# Side-chain swaps at a nanobody interface with a Pseudonocardiaceae protein

The target is a pyridoxamine 5'-phosphate oxidase N-terminal domain-containing protein from Pseudonocardiaceae: MTANSGPAPRTLTDDELVELLGKQRFGVLATVKRSGHPHLSTVLYQWDAKERVIRVSTTADRLKARQIRANPRVALHVSGPDVWSFAAVEGDAELVETTDGPDLAPDRRLTITFPATRLYGTALDVGPQAGG

The starting binder is a 123-residue nanobody: QVKLEESGGGSVQAGGSLRLSCAASGHTSSIDSTGWFRQVPGKEREGVARIYAIDGDTWYADSVRDRFTISQDNAKNTVYLQMNSLKLEDTAIYYCTLRLYGRYGNKKSKDVWGQGTQVTVSS

Structure prediction before any mutation:
Amino acid sequence: MTANSGPAPRTLTDDELVELLGKQRFGVLATVKRSGHPHLSTVLYQWDAKERVIRVSTTADRLKARQIRANPRVALHVSGPDVWSFAAVEGDAELVETTDGPDLAPDRRLTITFPATRLYGTALDVGPQAGG
Amino acid sequence: QVKLEESGGGSVQAGGSLRLSCAASGHTSSIDSTGWFRQVPGKEREGVARIYAIDGDTWYADSVRDRFTISQDNAKNTVYLQMNSLKLEDTAIYYCTLRLYGRYGNKKSKDVWGQGTQVTVSS
Repeated sequence: MTANSGPAPRTLTDDELVELLGKQRFGVLATVKRSGHPHLSTVLYQWDAKERVIRVSTTADRLKARQIRANPRVALHVSGPDVWSFAAVEGDAELVETTDGPDLAPDRRLTITFPATRLYGTALDVGPQAGG
Repeated sequence: QVKLEESGGGSVQAGGSLRLSCAASGHTSSIDSTGWFRQVPGKEREGVARIYAIDGDTWYADSVRDRFTISQDNAKNTVYLQMNSLKLEDTAIYYCTLRLYGRYGNKKSKDVWGQGTQVTVSS
């Protein structure tokens, strides 16, 4: 008698993780609260595959900036095209202020930038074989 | 190296429309934003519009707000400036600019400029 609980997660290769990050636009950013609990927020991000860096714009969100100044450890979770696949990126963030010229809007845009110190993810191969 | 190719300039009568294009080619670092500046000979260069790559947020100078629209096509690395209801005062050389992020740990950004394209509005 075999009591399998379903397929085990498959570890995604670096190429698969990079492709997933490049195709998605939204993720969940985790920052560290003063209490030590994670703070989660939905963000738009940019993945630089050559530099292996995540960038997130925070023009209106001073909370993330304050948290990162206190603790630079961050992570980004990016779901794949189905509920069972994801990529996760960990790194130490820095805040980069975009300098606009005097003839542009005076908004102080802050960009959260962190390298992929660790990049990992899994997927489940849960599709049945198609009857031919 | 990054190259910017501007197109769409020319002559038009007041009240008319033009659409400028700015296509980026070559190997690029990640893009922060793309913008348009304009300059009338003998006057200071002024910003016209800017669009930010991550979230698509836009900025416009007051003089062009509601008449000009900046948009982007990230698949083609191209940014557009739709200029409607053109006025004599819009006559200028229009420059596309691309702001690239610096590397992690280096706060310097790099701006790349196009060669400029003439827009002439006549009565």

The site is mostly strands. The binder's CDR1 lies by the target's Gln46 and Asp48, and CDR2 stretches from Leu44 across to Arg109 and the loop carrying Leu104. CDR3 runs over the target's Arg55, Glu94 and their neighbours. Numbering is sequential along each chain and follows no antibody scheme.

Every structure and outcome here is computed, not measured. Each mutant is built on and compared with the baseline, the best design up to that point.

## Tyrosine in place of Ile54

This CDR2 swap is predicted to be deleterious. Isoleucine rests against the target's Leu44, Tyr45, Gln46, Arg55, Val56 and Ser57. Tyrosine keeps the Leu44 to Gln46 side and adds backbone-mediated hydrogen bonds with the target's Arg25 and Tyr45, but leaves the Arg55 to Ser57 strand. A compact, branched side chain probably fits better between the two strands.

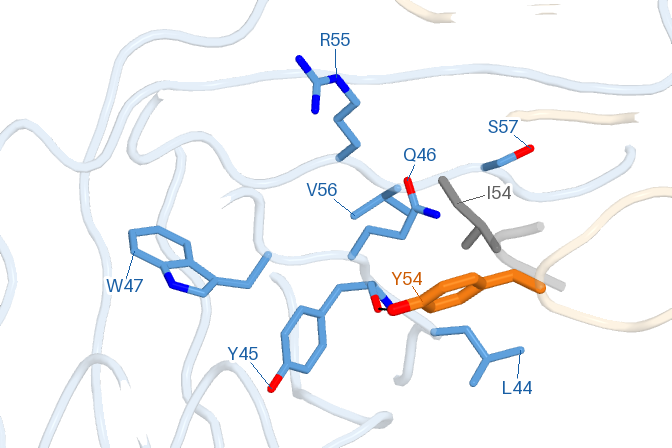
Tyrosine (new, orange) in place of Ile54 (old, gray), with target residues in blue, including Leu44, Gln46 and Arg55. Here and below, any dashes link polar atoms that lie close in one sampled model; the text follows the consensus of the predictions, so the two can differ.

## Glutamate in place of Tyr101

The modelled interface deteriorates sharply with this CDR3 swap. Tyrosine lies against the target's Arg55 and Thr111, whereas the mutant cannot be placed reliably, so there are no new contacts to interpret. A carboxylate might seem a natural partner for arginine, but the ring is probably what this spot needs.

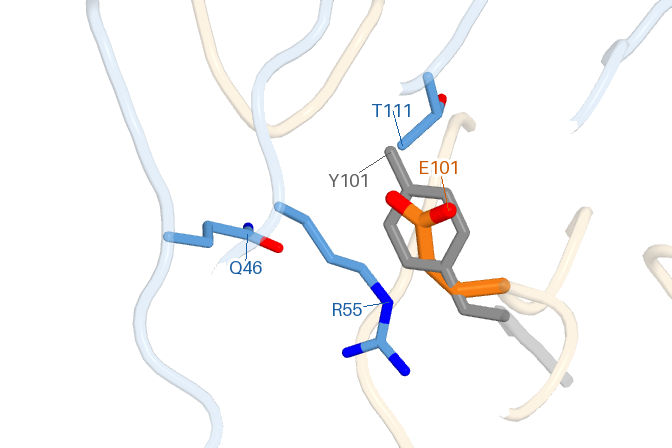
Glutamate in place of Tyr101, with the target's Gln46, Arg55 and Thr111.

## Tyrosine in place of Ser29

This CDR1 swap is predicted to be neutral. Serine only grazes the target's Asp48, and tyrosine finds no consistent partner, so little is gained or lost. Ser29 stays.

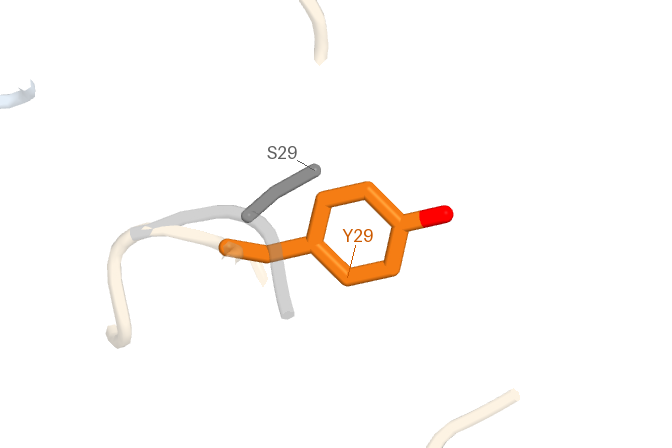
Tyrosine in place of Ser29, with no target residue near enough to draw.

## Arginine in place of Tyr101

With arginine here, the modelled interface deteriorates. It hydrogen-bonds to the target's Gln46 and still leans on Arg55, but loses Thr111 and brings two positive charges together, a likely cost. The binder's His27 and Ser29 gain contacts, while its Ile31 and Gly102 lose backbone hydrogen bonds and Ile54 leaves the target's Leu44.

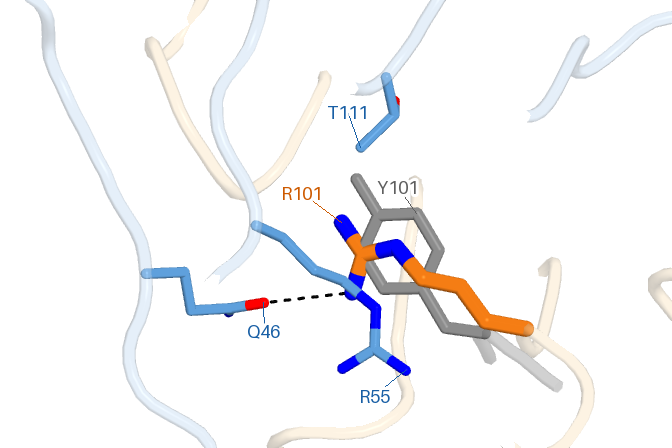
Arginine in place of Tyr101, with the target's Gln46, Arg55 and Thr111.

## Asparagine in place of Gly105

The prediction for this CDR3 swap is neutral. Glycine's backbone hydrogen-bonds to the target's Glu94, which asparagine merely brushes. The binder also loses the bond from Gly102 to the target's Arg55 and some packing by Ile54 and Tyr101. The contacts do not explain why this costs so little. Gly105 stays.

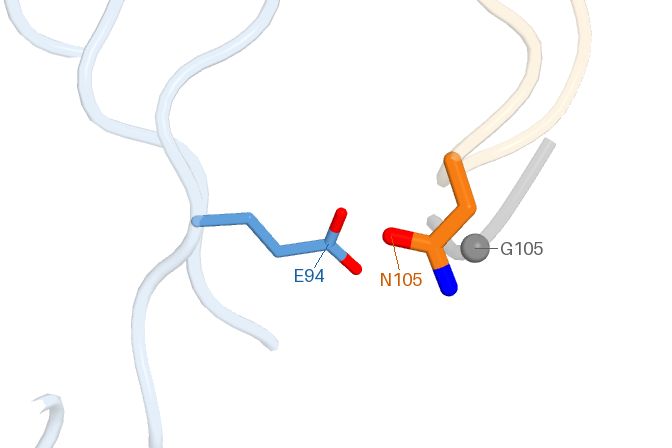
Asparagine in place of Gly105, beside the target's Glu94.

## Phenylalanine in place of Tyr52

The modelled interface is essentially unchanged. Either ring in this CDR2 position packs against the target's Arg109, suggesting that the hydroxyl is dispensable in this baseline. New contacts from the binder's Arg99 and Lys107 bring no clear advantage, and Tyr52 is kept.

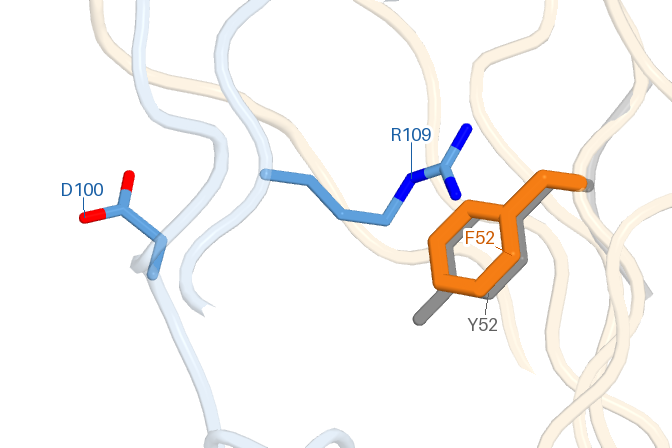
Phenylalanine in place of Tyr52, with the target's Asp100 and Arg109.

## Phenylalanine in place of Tyr101

This swap is predicted to be beneficial, and the mutant becomes the baseline. Both rings lie against the target's Arg55 and Thr111, so the contacts alone do not explain the gain. Tyrosine's hydroxyl makes no hydrogen bond to the target, and removing it may spare the cost of stripping away its water. A preference for a nonpolar ring would also fit the glutamate and arginine results.

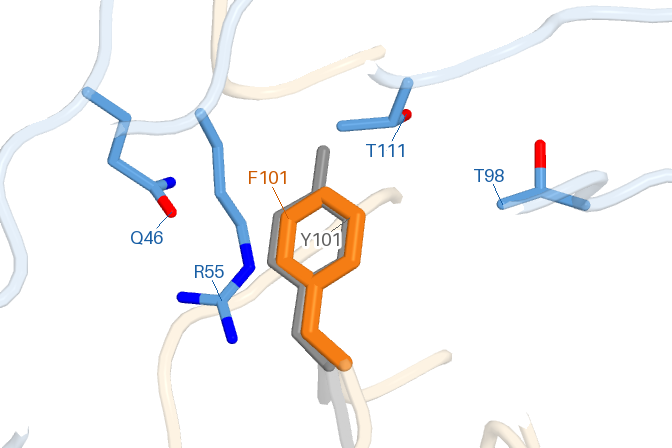
Phenylalanine in place of Tyr101, with the target's Gln46, Arg55, Thr98 and Thr111.

## Lysine in place of Gly102

Lysine is predicted to be strongly deleterious. Glycine's backbone hydrogen-bonds to the target's Arg55, while lysine hardly reaches it. The binder's Tyr104 gains the target's Val53, but Tyr104 and Gly105 lose their backbone bonds to the target's Glu51 and Glu94. This part of CDR3 may need a conformation that glycine adopts easily, and a positive charge near Arg55 is unlikely to help.

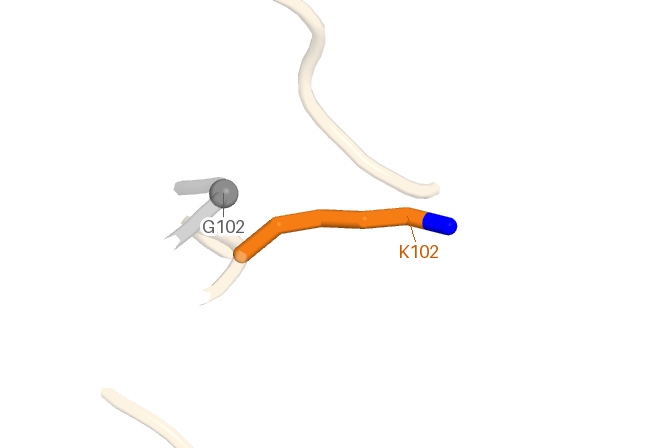
Lysine in place of Gly102, with no target residue close enough to show.

## Proline in place of Lys108

Here the modelled interface deteriorates. Lysine has no lasting contact with the target; proline meets its Thr98, and the binder's Asn106 reaches its Thr113. However, the pose shifts: the binder's Ile54 leaves the target's Leu44 and Ser57, and its Arg99 loses a salt bridge to the target's Asp100. Proline's restricted backbone may reshape CDR3 enough to disturb distant contacts.

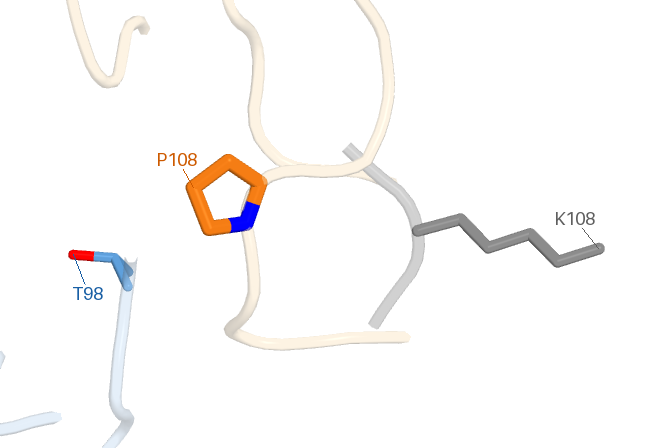
Proline in place of Lys108, near the target's Thr98, with the old binder superimposed on the new pose.

## Glutamate in place of Ser30

A deleterious effect is predicted for this CDR1 swap. Serine hydrogen-bonds to the target's Asp48, whereas glutamate sets a probably repulsive negative charge beside it. The binder's Gly102 and Tyr104 also lose backbone hydrogen bonds. A new hydrogen bond from its Ser29 and a salt bridge from its Arg103 do not compensate.

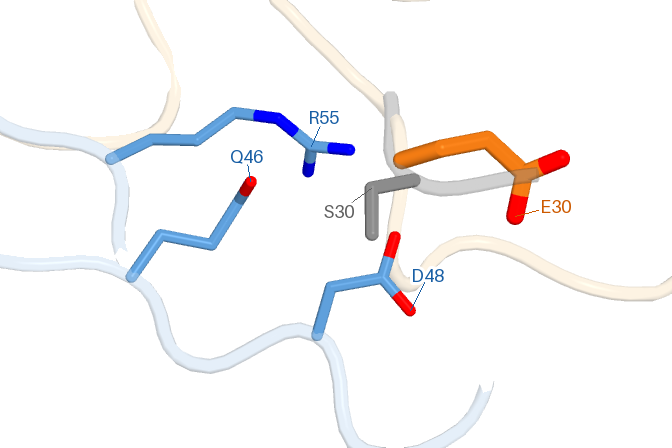
Glutamate in place of Ser30, with the target's Gln46, Asp48 and Arg55.

## Leucine in place of Lys107

The modelled interface deteriorates with leucine in this CDR3 position. Lysine lies on the target's Val96, while leucine sits on Thr98. The binder's Asp55 gains the target's Ser57, but its Gly102 and Gly105 lose their backbone bonds to the target's Arg55 and Glu94. The loop appears to sit differently, and lysine may also be better suited to this acidic surface.

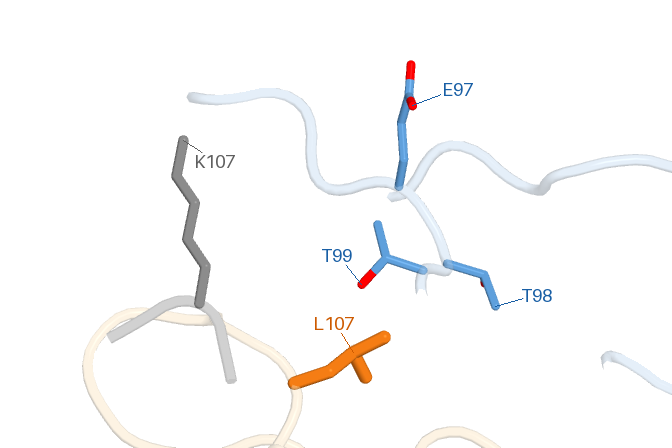
Leucine in place of Lys107, with the target's Glu97, Thr98 and Thr99 and the old binder overlaid on the new pose.

## Phenylalanine in place of Ser109

The modelled interface improves, and this CDR3 swap joins Phe101 in the baseline. Serine scarcely contacts the target's Asp100, whereas phenylalanine settles against Val96 and Thr98. The ring probably covers nonpolar surface that serine is too small to reach, and it does so without displacing contacts elsewhere.

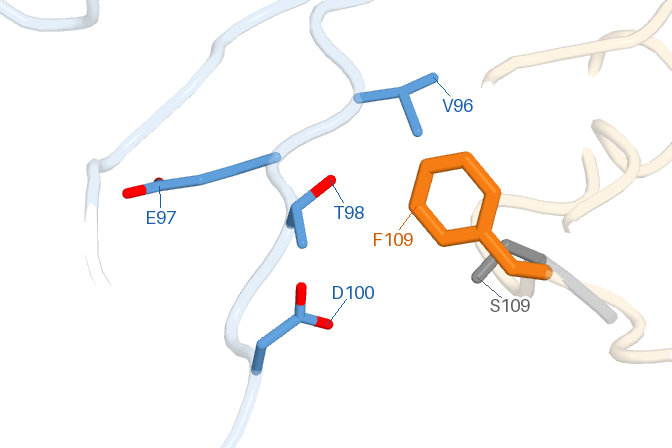
Phenylalanine in place of Ser109, with the target's Val96, Glu97, Thr98 and Asp100.

## Tyrosine in place of Ser30

This mutant is predicted to be deleterious. In the current baseline, serine only skims the target's Gln46, Asp48 and Arg55. Tyrosine packs along Gln46, Trp47 and Asp48 and hydrogen-bonds to the Trp47 backbone, yet the binder's Tyr104 loses its backbone bond to the target's Glu51. The richer local contacts do not account for the outcome, though this and the glutamate result suggest that a small residue fits best.

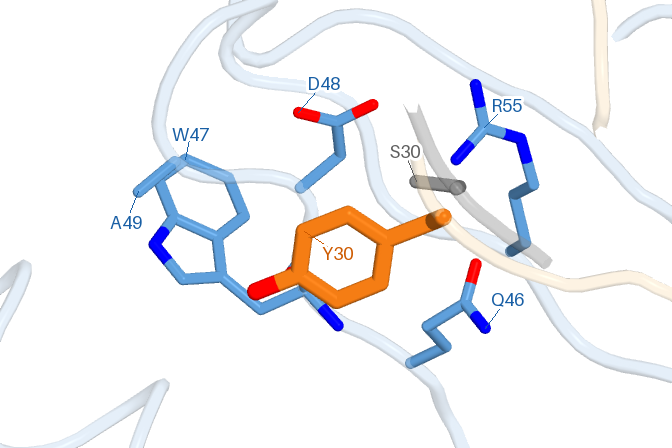
Tyrosine in place of Ser30, with target residues including Gln46, Trp47 and Asp48.

## Valine in place of Arg103

Valine is predicted to be neutral in this CDR3 position. Both side chains rest against the target's Glu51. Arginine forms no salt bridge there in the baseline, which may be why its charge is dispensable. Arg103 is retained.

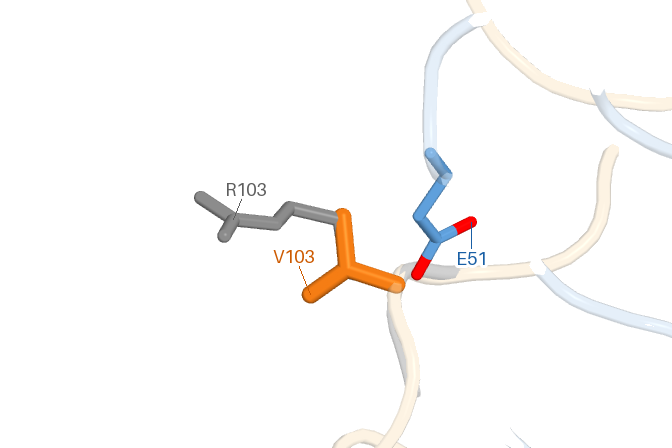
Valine in place of Arg103, beside the target's Glu51.

## Arginine in place of Trp59

The prediction for this CDR2 swap is beneficial, and it enters the baseline. Tryptophan lies on the target's Leu104, Ala105 and Pro106. Arginine's long chain keeps Leu104 and Ala105, while its tip forms a salt bridge with Asp100, which plausibly outweighs the nearby positive charge of the target's Arg109. The binder's His27 and Ser29 gain contacts around the target's Asp48 and may contribute too, while framework residue Phe37 loses the target's Leu104.

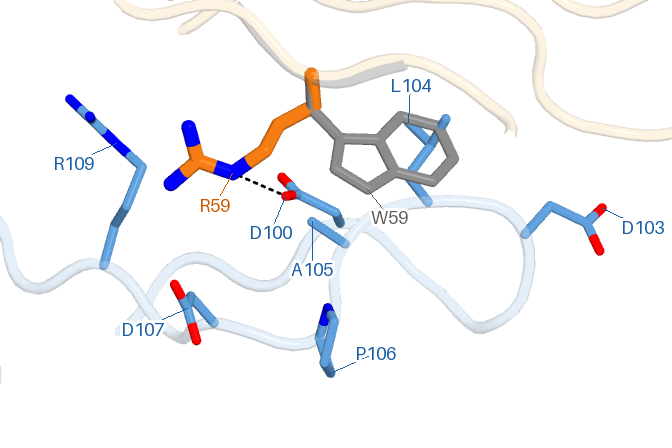
Arginine in place of Trp59, with target residues including Asp100, Leu104, Ala105 and Arg109.

## Arginine in place of Tyr104

The modelled interface deteriorates on making this CDR3 swap. Tyrosine spreads across the target's Glu94, Thr113, Phe114 and Pro115 and hydrogen-bonds to the Asp92 backbone. Arginine keeps only Pro115 of these, adding Val53 and a backbone bond to Glu51, and the binder's Gly102 and Gly105 lose their backbone bonds. The ring probably anchors this whole stretch of the loop.

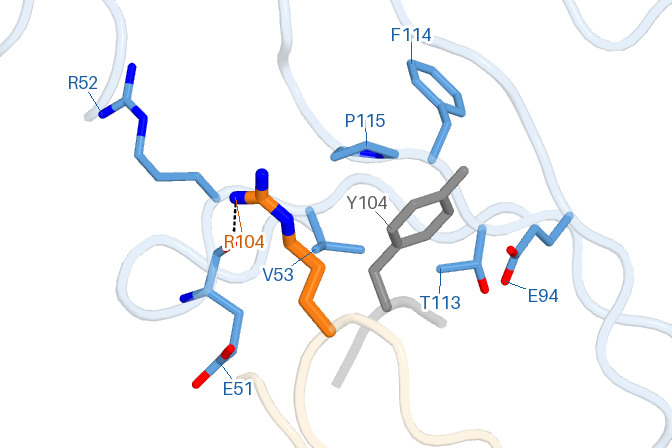
Arginine in place of Tyr104, with target residues including Val53, Glu94, Thr113 and Pro115.

## Threonine in place of Ser29

This swap leaves the modelled interface about where it was. Serine now contacts the target's Asp48 and makes a backbone hydrogen bond to Gln46; threonine keeps only the Asp48 contact. As with tyrosine, the position seems tolerant, and Ser29 stays.

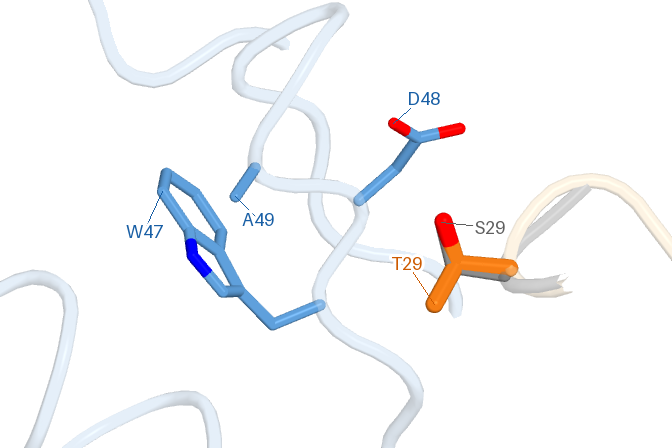
Threonine in place of Ser29, with the target's Trp47, Asp48 and Ala49.

## The resulting design and what the target favors

The best design carries Arg59, Phe101 and Phe109. Its interface is confidently modelled and predicted to be far better than the starting one.

Its sequence is: QVKLEESGGGSVQAGGSLRLSCAASGHTSSIDSTGWFRQVPGKEREGVARIYAIDGDTRYADSVRDRFTISQDNAKNTVYLQMNSLKLEDTAIYYCTLRLFGRYGNKKFKDVWGQGTQVTVSS

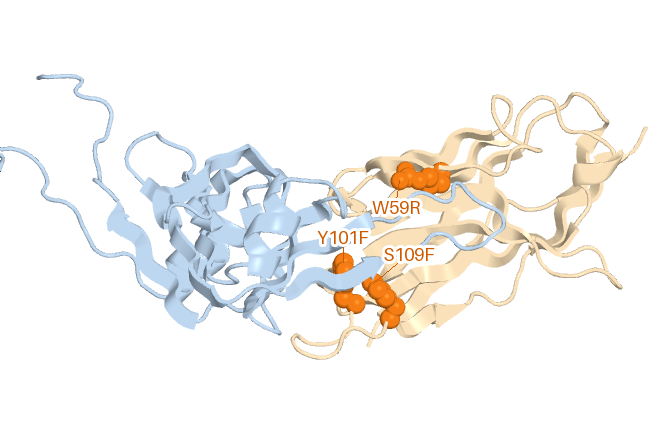
The whole final complex, with the target in pale blue, the binder in pale orange and the side chains that differ from the start as orange spheres.

The predictions favor an interface carried largely by aromatic rings in CDR3. Binder position 101 does best with phenylalanine against the target's Arg55 and Thr111, position 104 with tyrosine across Glu94 and Thr113 to Pro115, and position 109 with phenylalanine on Val96 to Thr98. Glycine at binder position 102 and lysines at 107 and 108 are worth keeping, probably to preserve how the loop sits.

In CDR2, the predictions favor a compact isoleucine at 54, between the target's Leu44 and Arg55 strands, and arginine at 59, paired with the target's Asp100. The binder's Asp55 and Asp57 form salt bridges with the target's Arg109 in both the starting and final models, though neither was varied. In CDR1, position 30 prefers its small serine. Binder positions 29, 52, 103 and 105 tolerate the swaps tried, without gaining from them.

The predictions argue against either charge at binder position 101, lysine at 102, proline at 108, an acid beside the target's Asp48, and tyrosine at 30 or 54. A new contact often fails to help when established ones are lost, so the models favor swaps that improve a local fit while leaving CDR3 seated.